Minibinder design against a Spirosoma CHAP domain-containing protein

The target was a CHAP domain-containing protein from Spirosoma.

Target sequence: MAVGKVVATWAAGKVGHRVGDGQCWTFAENALKNANAKTSNDIMGADGVNSDADYVWGTPVSLANLMPGDIVQFNYYTVHVDAADGSSWEETRGEPRHTAIVASVGANGKVVVYEQNATPGGAVKKTTLYFTNTDSITVGGNWWFYRPIPK

Starting binder sequence: MKKDDNSNRITITVAANGKKIDIDFDPNEEYDEDEDYEKDYEETRSILKELYEAAKKVSEELAEALENAIELLDSFYEDIVRKKEEELNQ

The predicted pose of the binder on its target:
Amino acid sequence: MAVGKVVATWAAGKVGHRVGDGQCWTFAENALKNANAKTSNDIMGADGVNSDADYVWGTPVSLANLMPGDIVQFNYYTVHVDAADGSSWEETRGEPRHTAIVASVGANGKVVVYEQNATPGGAVKKTTLYFTNTDSITVGGNWWFYRPIPK
Amino acid sequence: MKKDDNSNRITITVAANGKKIDIDFDPNEEYDEDEDYEKDYEETRSILKELYEAAKKVSEELAEALENAIELLDSFYEDIVRKKEEELNQ
């Protein structure tokens, strides 16, 4: 079974449950350990993981090549939605850092993720996010996509 | 620990029907025993539900955002209830 499918399947099975200490890093680190993939600790070393740097989870991938089981790292990510009636929505991730696991990839930059610590210490949930501007959607801040690396 | 190791602060702003709602899930904010979390939760949730039902008619993206907000609010409140239960059982 491909590493990404193992990661995504494991993460889906955690919906509604808290993984370890409830931190987003812990959720992704354990997903990679379960898949026998290189973890952030394997890639960055202990000093890197313990620094203020955003985590590295594997090989960088583009939105166009994004697949279930890939990992998103966020830094001051924002998504803003404007509706035709003048209503608006804005939501943030990663103030300063957040990590999520890709569940599915839709059209026009729509990505469903699994995440924990979306609220402090909250259980794993699915969330729809966006990574491309459209007529109604504006995204900002920084994010990076990674493909897990098999050990 | 207050270093931002994996800390994630989520803010949500909704502006609709002349109303503005701001929600801040700040991991560094201390629990305040004087705050009526159940009342705040119920009031905020009721407003979000009304906005969600209206949004379903005009914007799939806004409706999804509001649904996600309700799920986050529910998760946050559930965590507060759990922490209160843990304190009482000490």

All structures and binding effects here were computed by a model, and experiments might show otherwise.

The first candidate changed binder asparagine 6 to isoleucine, asparagine 8 to leucine and isoleucine 10 to tyrosine. On the target, Asn6 had hydrogen-bonded to Tyr55, Asn8 had bonded to His98 and the backbone of Gly94 and Asn117, and Ile10 had rested against Glu91, Arg93 and Ala118. Under these mutations, the interface was predicted to weaken. No reliable placement emerged, perhaps because hydrocarbon side chains could not replace the asparagines' hydrogen bonds.

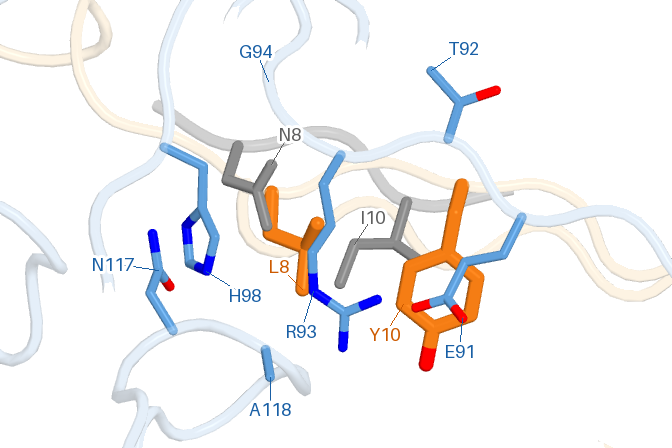
Asparagine 8 to leucine and isoleucine 10 to tyrosine near target Arg93, His98 and Ala118, with old side chains gray, new ones orange and target residues blue. The close-ups each come from a single predicted structure, whose polar contacts are dashed; the text follows the consensus of the predictions, so the two can differ.

Again from the starting binder, asparagine 8 to leucine was combined with asparagine 68 to glutamate and leucine 72 to tryptophan. Asn68 had grazed target Lys125, Thr127 and Thr128, while Leu72 had lain against target Ala118, Thr119 and Lys125. Predicted affinity diminished. The binding geometry was again uncertain; lost Asn8 bonds or crowding by tryptophan could have been responsible.

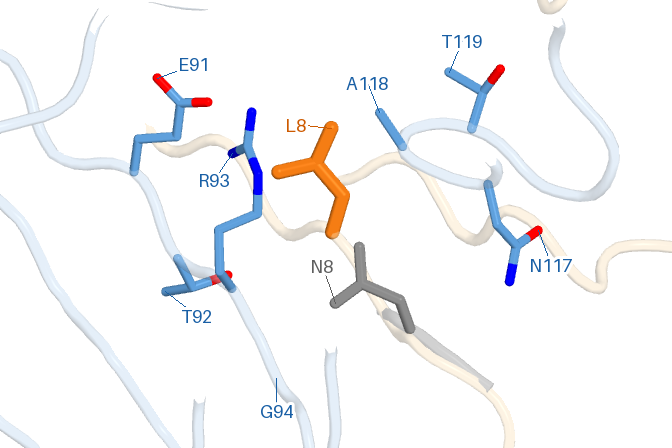
Asparagine 8 to leucine, laid onto the earlier pose near target Gly94 and Asn117.

Next came methionine 1 to glutamine, alanine 55 to methionine and serine 75 to aspartate. Of the old residues, only Ser75 had steadily reached the target, brushing Thr119 and Gly122. This candidate was modelled as a far better binder and became the working design. Gln1 lightly met target Ala46 and Asn50, Met55 reached target Asp85 and Ser87, and Asp75 approached target Lys125, a complementary charge. Such faint contacts did not explain so large a gain.

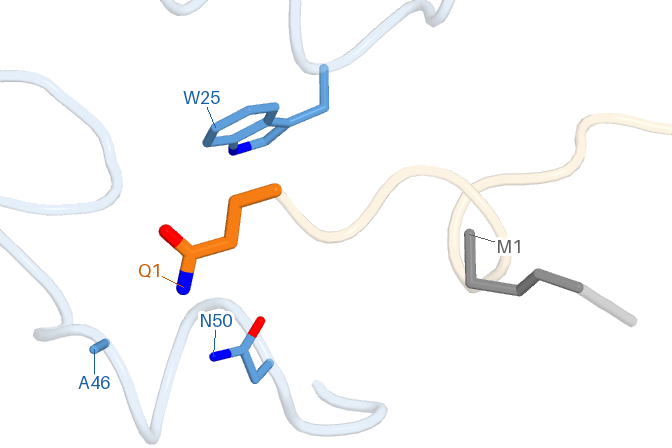
Methionine 1 to glutamine near target Trp25, Ala46 and Asn50, with the old binder laid onto the new pose.

The following candidate carried alanine 15 to serine, methionine 55 to asparagine and leucine 72 to isoleucine. Ala15 had paired backbones with target Ser88, Met55 had skimmed target Ser87, and Leu72 had sat against target Thr119. The interface was predicted to become weaker than the working design's. The binder shifted, and its first strand slipped along the target's: binder Thr11 paired with Glu90 instead of Thr92. Ile72 made only light contact, and its branching near the backbone may have fitted poorly.

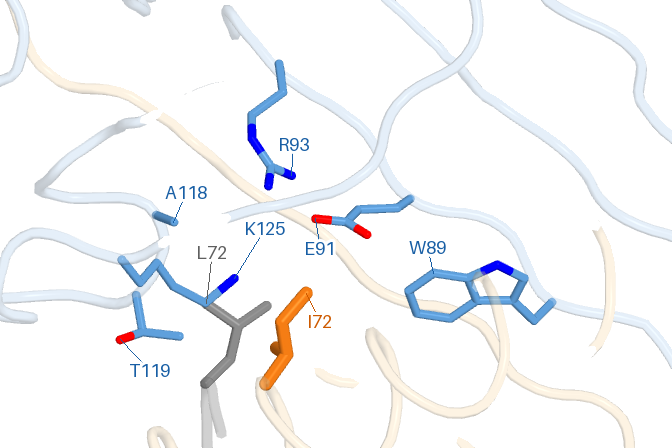
Leucine 72 to isoleucine near target Ala118, Thr119 and Lys125.

Asparagine 8 to histidine was tried with proline 27 to leucine and alanine 65 to isoleucine. Asn8 had held its hydrogen-bond network, while Pro27 and Ala65 had touched target Pro120 and Trp89, respectively. Computed affinity fell far below the working design's. The binder moved, His8 bonded to target Arg93 and Ala118, and Leu27 sat loosely. Ile65 reached more of the target, including Val81 and Tyr130, but its bulk may have displaced the binder, as Thr11 lost its pairing with target Thr92.

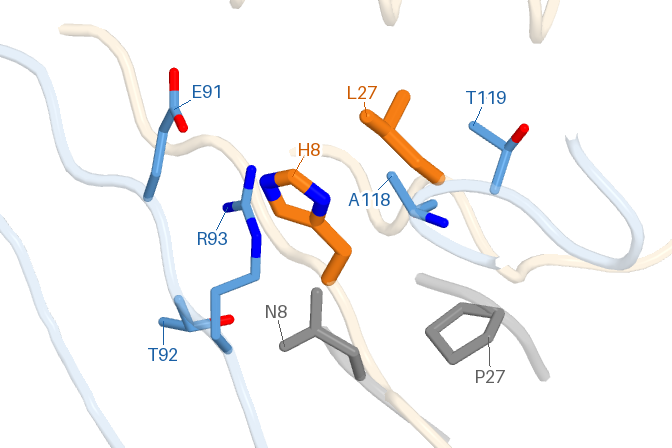
Asparagine 8 to histidine and proline 27 to leucine near target Arg93, Ala118 and Thr119, with the old binder laid onto the new pose.

Another candidate changed leucine 66 to glutamine, alanine 69 to glycine and phenylalanine 76 to tyrosine. Leu66 and Ala69 had covered target Trp89, and Phe76 had lain on target Thr119 and Pro120. The model predicted a far worse binder. Gln66 and Tyr76 kept those contacts, but Gly69 scarcely reached the tryptophan. Less hydrophobic cover over that ring, and a glycine loosening the second helix, were plausible causes.

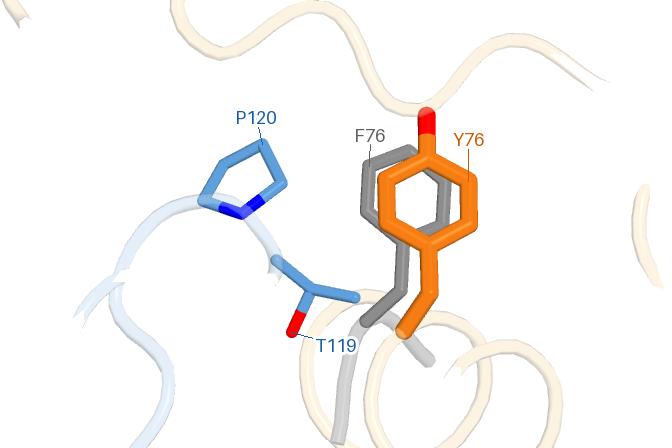
Phenylalanine 76 to tyrosine beside target Thr119 and Pro120.

Arginine 9 to serine came with glutamate 64 to lysine and phenylalanine 76 to aspartate. Arg9 had brushed target Thr92 and Glu95, Glu64 had formed a salt bridge with target Lys110 and a hydrogen bond with target Thr128, and Phe76 had covered target Pro120. Under these mutations, the modelled interface became weaker. Lys64 lost both bonds and Asp76 lost the proline contact, so charge reversal and reduced packing may both have mattered.

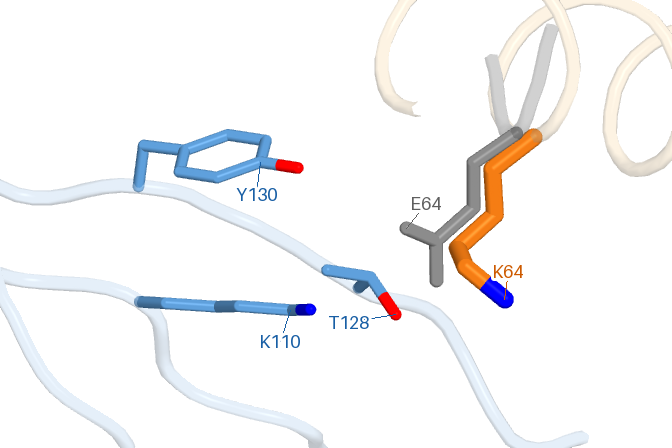
Glutamate 64 to lysine near target Lys110, Thr128 and Tyr130.

A further candidate took lysine 2 to proline, lysine 3 to isoleucine and methionine 55 to arginine. Lys2 had touched target Val49 near the like-charged Arg97, Lys3 had lacked a steady partner, and Met55 had skimmed target Asp85 and Ser87. Predicted affinity dropped relative to the working design. Pro2 settled against target Trp25, Val49 and Tyr55, but Ile3 and Arg55 made no lasting contact. Losses elsewhere, including binder Ile10 leaving target Arg93, may have outweighed the new packing.

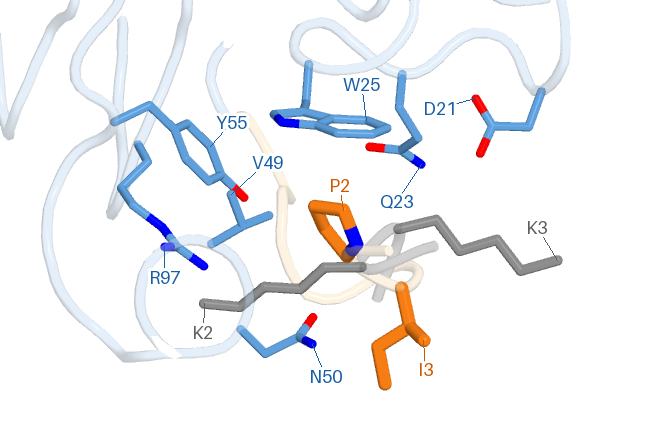
Lysine 2 to proline and lysine 3 to isoleucine near target Trp25, Val49 and Tyr55.

Alanine 15 to serine returned, alongside leucine 62 to isoleucine and leucine 72 to glycine. On the target, Ala15 had paired with Ser88, Leu62 had touched Ser87 and Trp89, and Leu72 had met Ala118, Thr119 and Lys125. The result was a far better predicted binder and the new working design. Ser15 kept the pairing, Ile62 added target Val81 and Ser88, and the Gly72 backbone hydrogen-bonded to target Thr119. Removing that side chain probably let the helix approach more closely, although no mutation was tested alone.

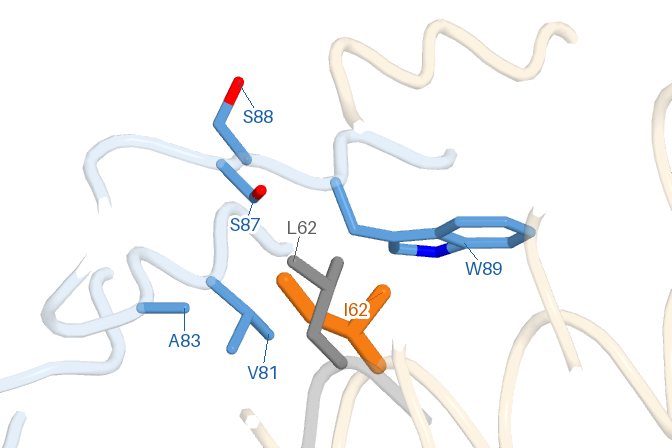
Leucine 62 to isoleucine among target Val81, Ser87, Ser88 and Trp89.

Then came alanine 65 to arginine, asparagine 68 to aspartate and arginine 82 to lysine. Ala65 had faced target Trp89, Asn68 had hydrogen-bonded to target Lys125, Lys126 and Thr127, and Arg82 had been near target Arg18. The interface was predicted to weaken greatly. Arg65 formed a salt bridge with target Glu91 and Asp68 with target Lys125, but each also neighbored a like charge. Binder Gly72 lost its bond to target Thr119, suggesting that the helix no longer sat as closely.

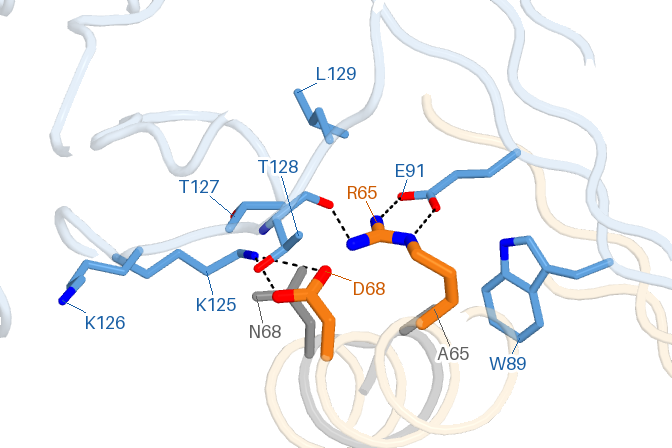
Alanine 65 to arginine and asparagine 68 to aspartate near target Trp89, Glu91 and Lys125.

The next set was serine 15 to tyrosine, aspartate 75 to serine and phenylalanine 76 to aspartate. Ser15 had paired with target Ser88, Asp75 had grazed target Gly122, and Phe76 had covered target Pro120. Computed affinity fell steeply from the working design's. The complex could not be placed reliably. A bulky ring at the strand's end and a charge facing the proline were both possible causes.

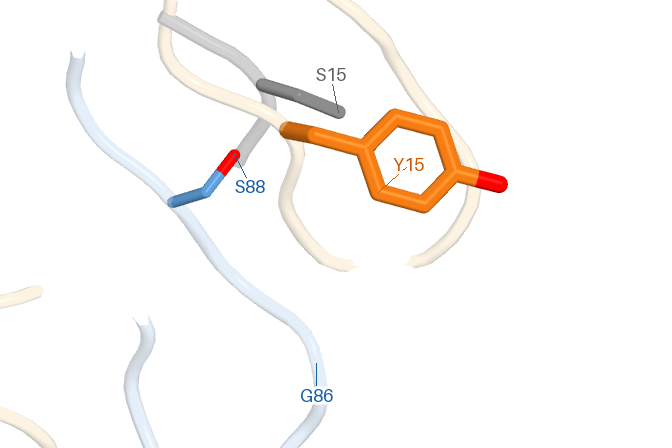
Serine 15 to tyrosine beside target Gly86 and Ser88.

Isoleucine 10 to serine was joined by serine 59 to tryptophan and asparagine 68 to tryptophan. On the target, Ile10 had leaned on Arg93 and Ala118, Ser59 had brushed Ala83, and Asn68 had bonded to Lys125 through Thr127. This was modelled as a worse binder. Ser10 bonded to the target's Ala118 backbone, Trp59 touched target Ala83, and Trp68 lay on target Arg93, Thr119 and Thr127. Apparently the rings did not make up for Ile10's packing and Asn68's hydrogen bonds.

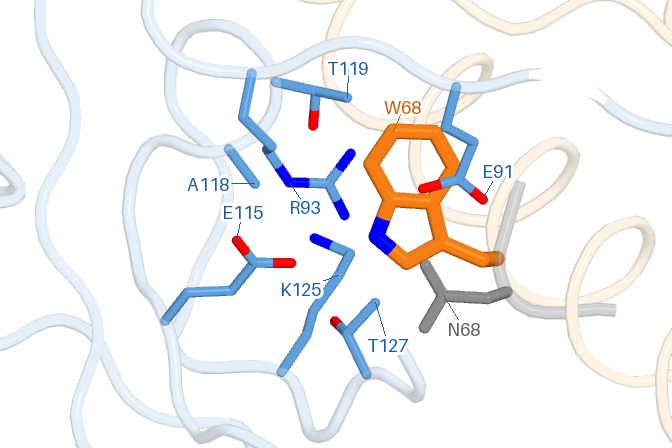
Asparagine 68 to tryptophan near target Arg93, Thr119 and Thr127.

Another candidate combined aspartate 5 to alanine, phenylalanine 25 to histidine and methionine 55 to lysine. Asp5 had formed a salt bridge with target Arg97, Phe25 had contacted target Thr119 and Pro120, and Met55 had rested on target Ser87. Under these mutations, the predicted interface became much weaker. Ala5 lost steady contact and His25 kept only the proline. A new salt bridge from Lys55 to target Asp85 seemingly could not offset those losses.

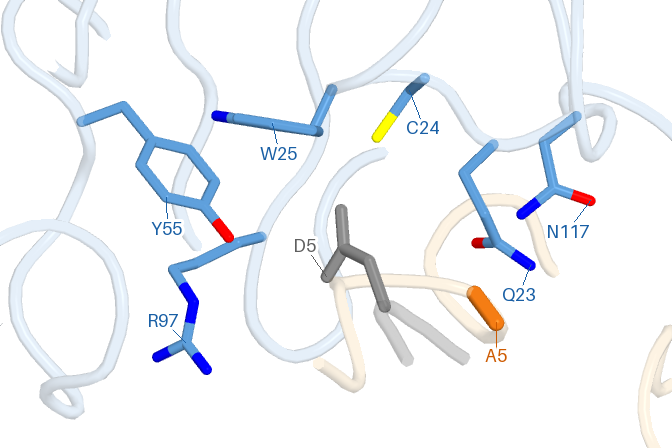
Aspartate 5 to alanine near target Gln23 and Arg97.

Serine 15 to asparagine followed, with aspartate 26 to alanine and glutamate 71 to isoleucine. Ser15 had paired with target Ser88, Asp26 had skimmed target Pro120, and Glu71 had lain against target Lys125. Predicted affinity declined against the working design. Asn15 lost the pairing, binder Arg9 lost its backbone bond to target Glu95, and Ile71 hardly reached the lysine. The strand may have loosened at both ends.

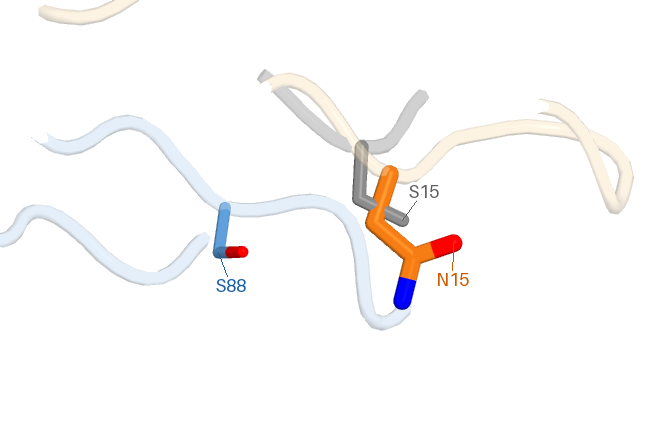
Serine 15 to asparagine beside target Ser88.

The next candidate changed isoleucine 10 to lysine, glycine 72 to serine and phenylalanine 76 to methionine. On the target, Ile10 had touched Arg93 and Ala118, Gly72 had bonded to Thr119, and Phe76 had covered Pro120. The model predicted essentially unchanged binding, and the working design stayed. Lys10 formed a salt bridge with target Glu91 despite nearby positive charges, Ser72 bonded to target Lys125, and Met76 only brushed the proline. Gains and losses may have cancelled, with serine small enough to fit.

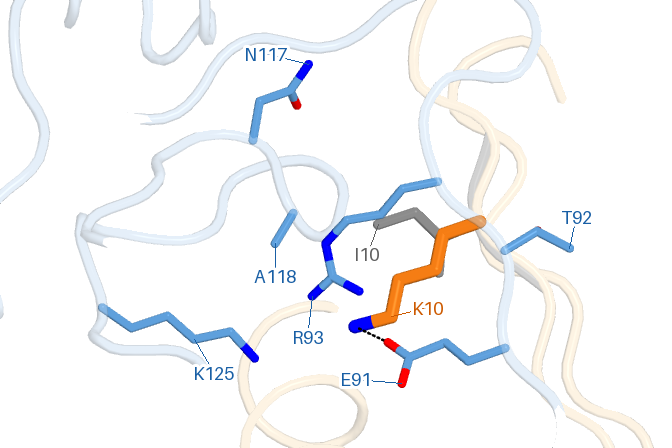
Isoleucine 10 to lysine near target Glu91, Arg93 and Lys125.

Threonine 11 to leucine was tested with alanine 65 to phenylalanine and glycine 72 to threonine. Thr11 had bonded to target Thr92 through backbone and side chain, Ala65 had faced target Trp89, and Gly72 had bonded to target Thr119. The interface was predicted to become far weaker. The binder shifted, and Leu11 and Thr72 lost those bonds. Phe65 touched a broad target patch including Val79, Val81 and Tyr130, but, like earlier large residues there, probably disturbed the helix's seating.

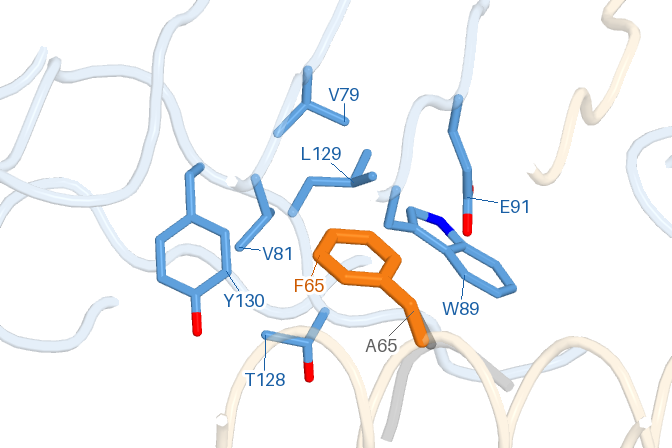
Alanine 65 to phenylalanine among target Val79, Val81, Trp89 and Tyr130.

Serine 7 to glycine came with threonine 13 to isoleucine and serine 15 to aspartate. Ser7 had touched target Pro96, while Thr13 and Ser15 had paired with target Glu90 and Ser88. Modelled affinity sank far below the working design's. Both pairings survived, though Gly7 made little contact and binder Thr11 lost a bond to target Thr92. The contacts left the size of the drop unexplained.

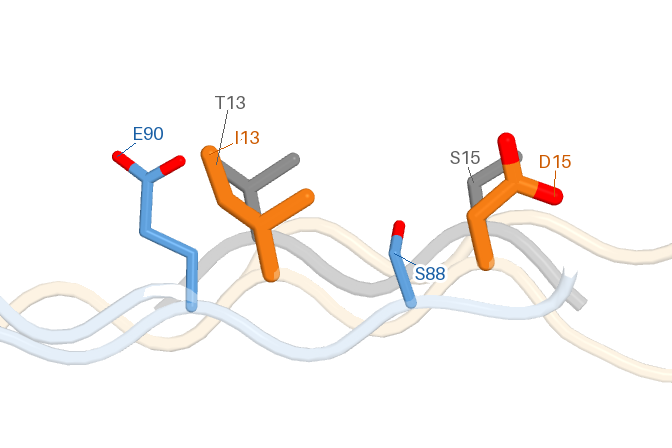
Threonine 13 to isoleucine and serine 15 to aspartate opposite target Glu90 and Ser88.

Serine 7 to methionine was combined with glutamate 61 to proline and aspartate 79 to phenylalanine. On the target, Ser7 had touched Pro96, Glu61 had grazed Val81 and Tyr130, and Asp79 had met Gly121. This was predicted to be a better binder and became the working design. Met7 lay on target Pro96 and Phe79 on target Pro120, while binder Asp4 gained a salt bridge to target Arg97. Hydrophobic cover for the two prolines may have helped, as might Pro61 stiffening its helix's start.

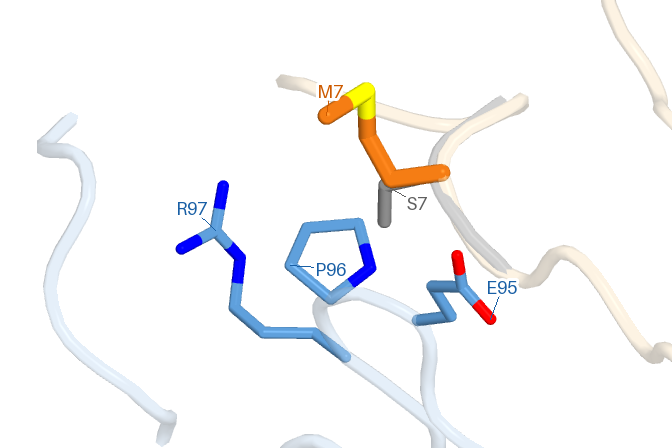
Serine 7 to methionine near target Glu95, Pro96 and Arg97.

That candidate was the best overall, with a confidently modelled interface and far better predicted binding than the start. It carried Gln1, Met7, Ser15, Met55, Pro61, Ile62, Gly72, Asp75 and Phe79.

Final binder sequence: QKKDDNMNRITITVSANGKKIDIDFDPNEEYDEDEDYEKDYEETRSILKELYEAMKKVSEPIAEALENAIEGLDDFYEFIVRKKEEELNQ

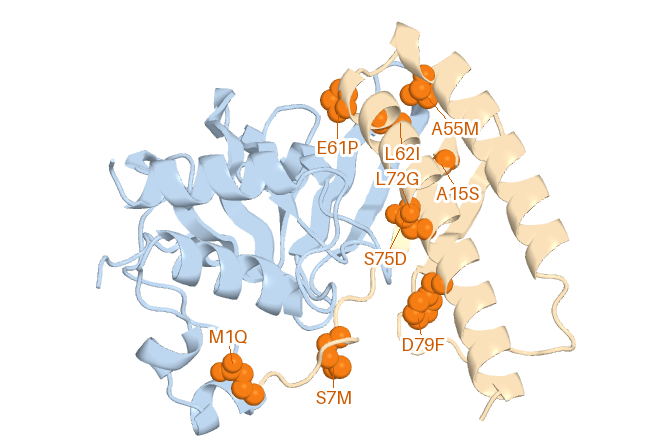
The final complex, with the target pale blue, the binder pale orange and side chains differing from the start as orange spheres.

Because mutations came in groups, preferences at single positions remained inferences. The predictions favored a binder strand pairing through positions 11, 13 and 15 with target Thr92, Glu90 and Ser88, with threonine at 11 and 13 and a small residue at 15. Ahead of it, they favored Asn8 bonding to target His98 and the nearby backbone, and an aspartate within reach of target Arg97. Hydrophobic binder residues at 12, 14, 62, 65, 66 and 69 covered target Trp89, while phenylalanines at 25, 76 and 79 covered target Thr119 and Pro120. On the second helix, the predictions favored alanine at 65, neutral asparagine at 68, and glycine or serine at 72. They disfavored bulk at 65 or 72, aspartate at 76, and extra contacts or salt bridges gained at the expense of the strand pairing.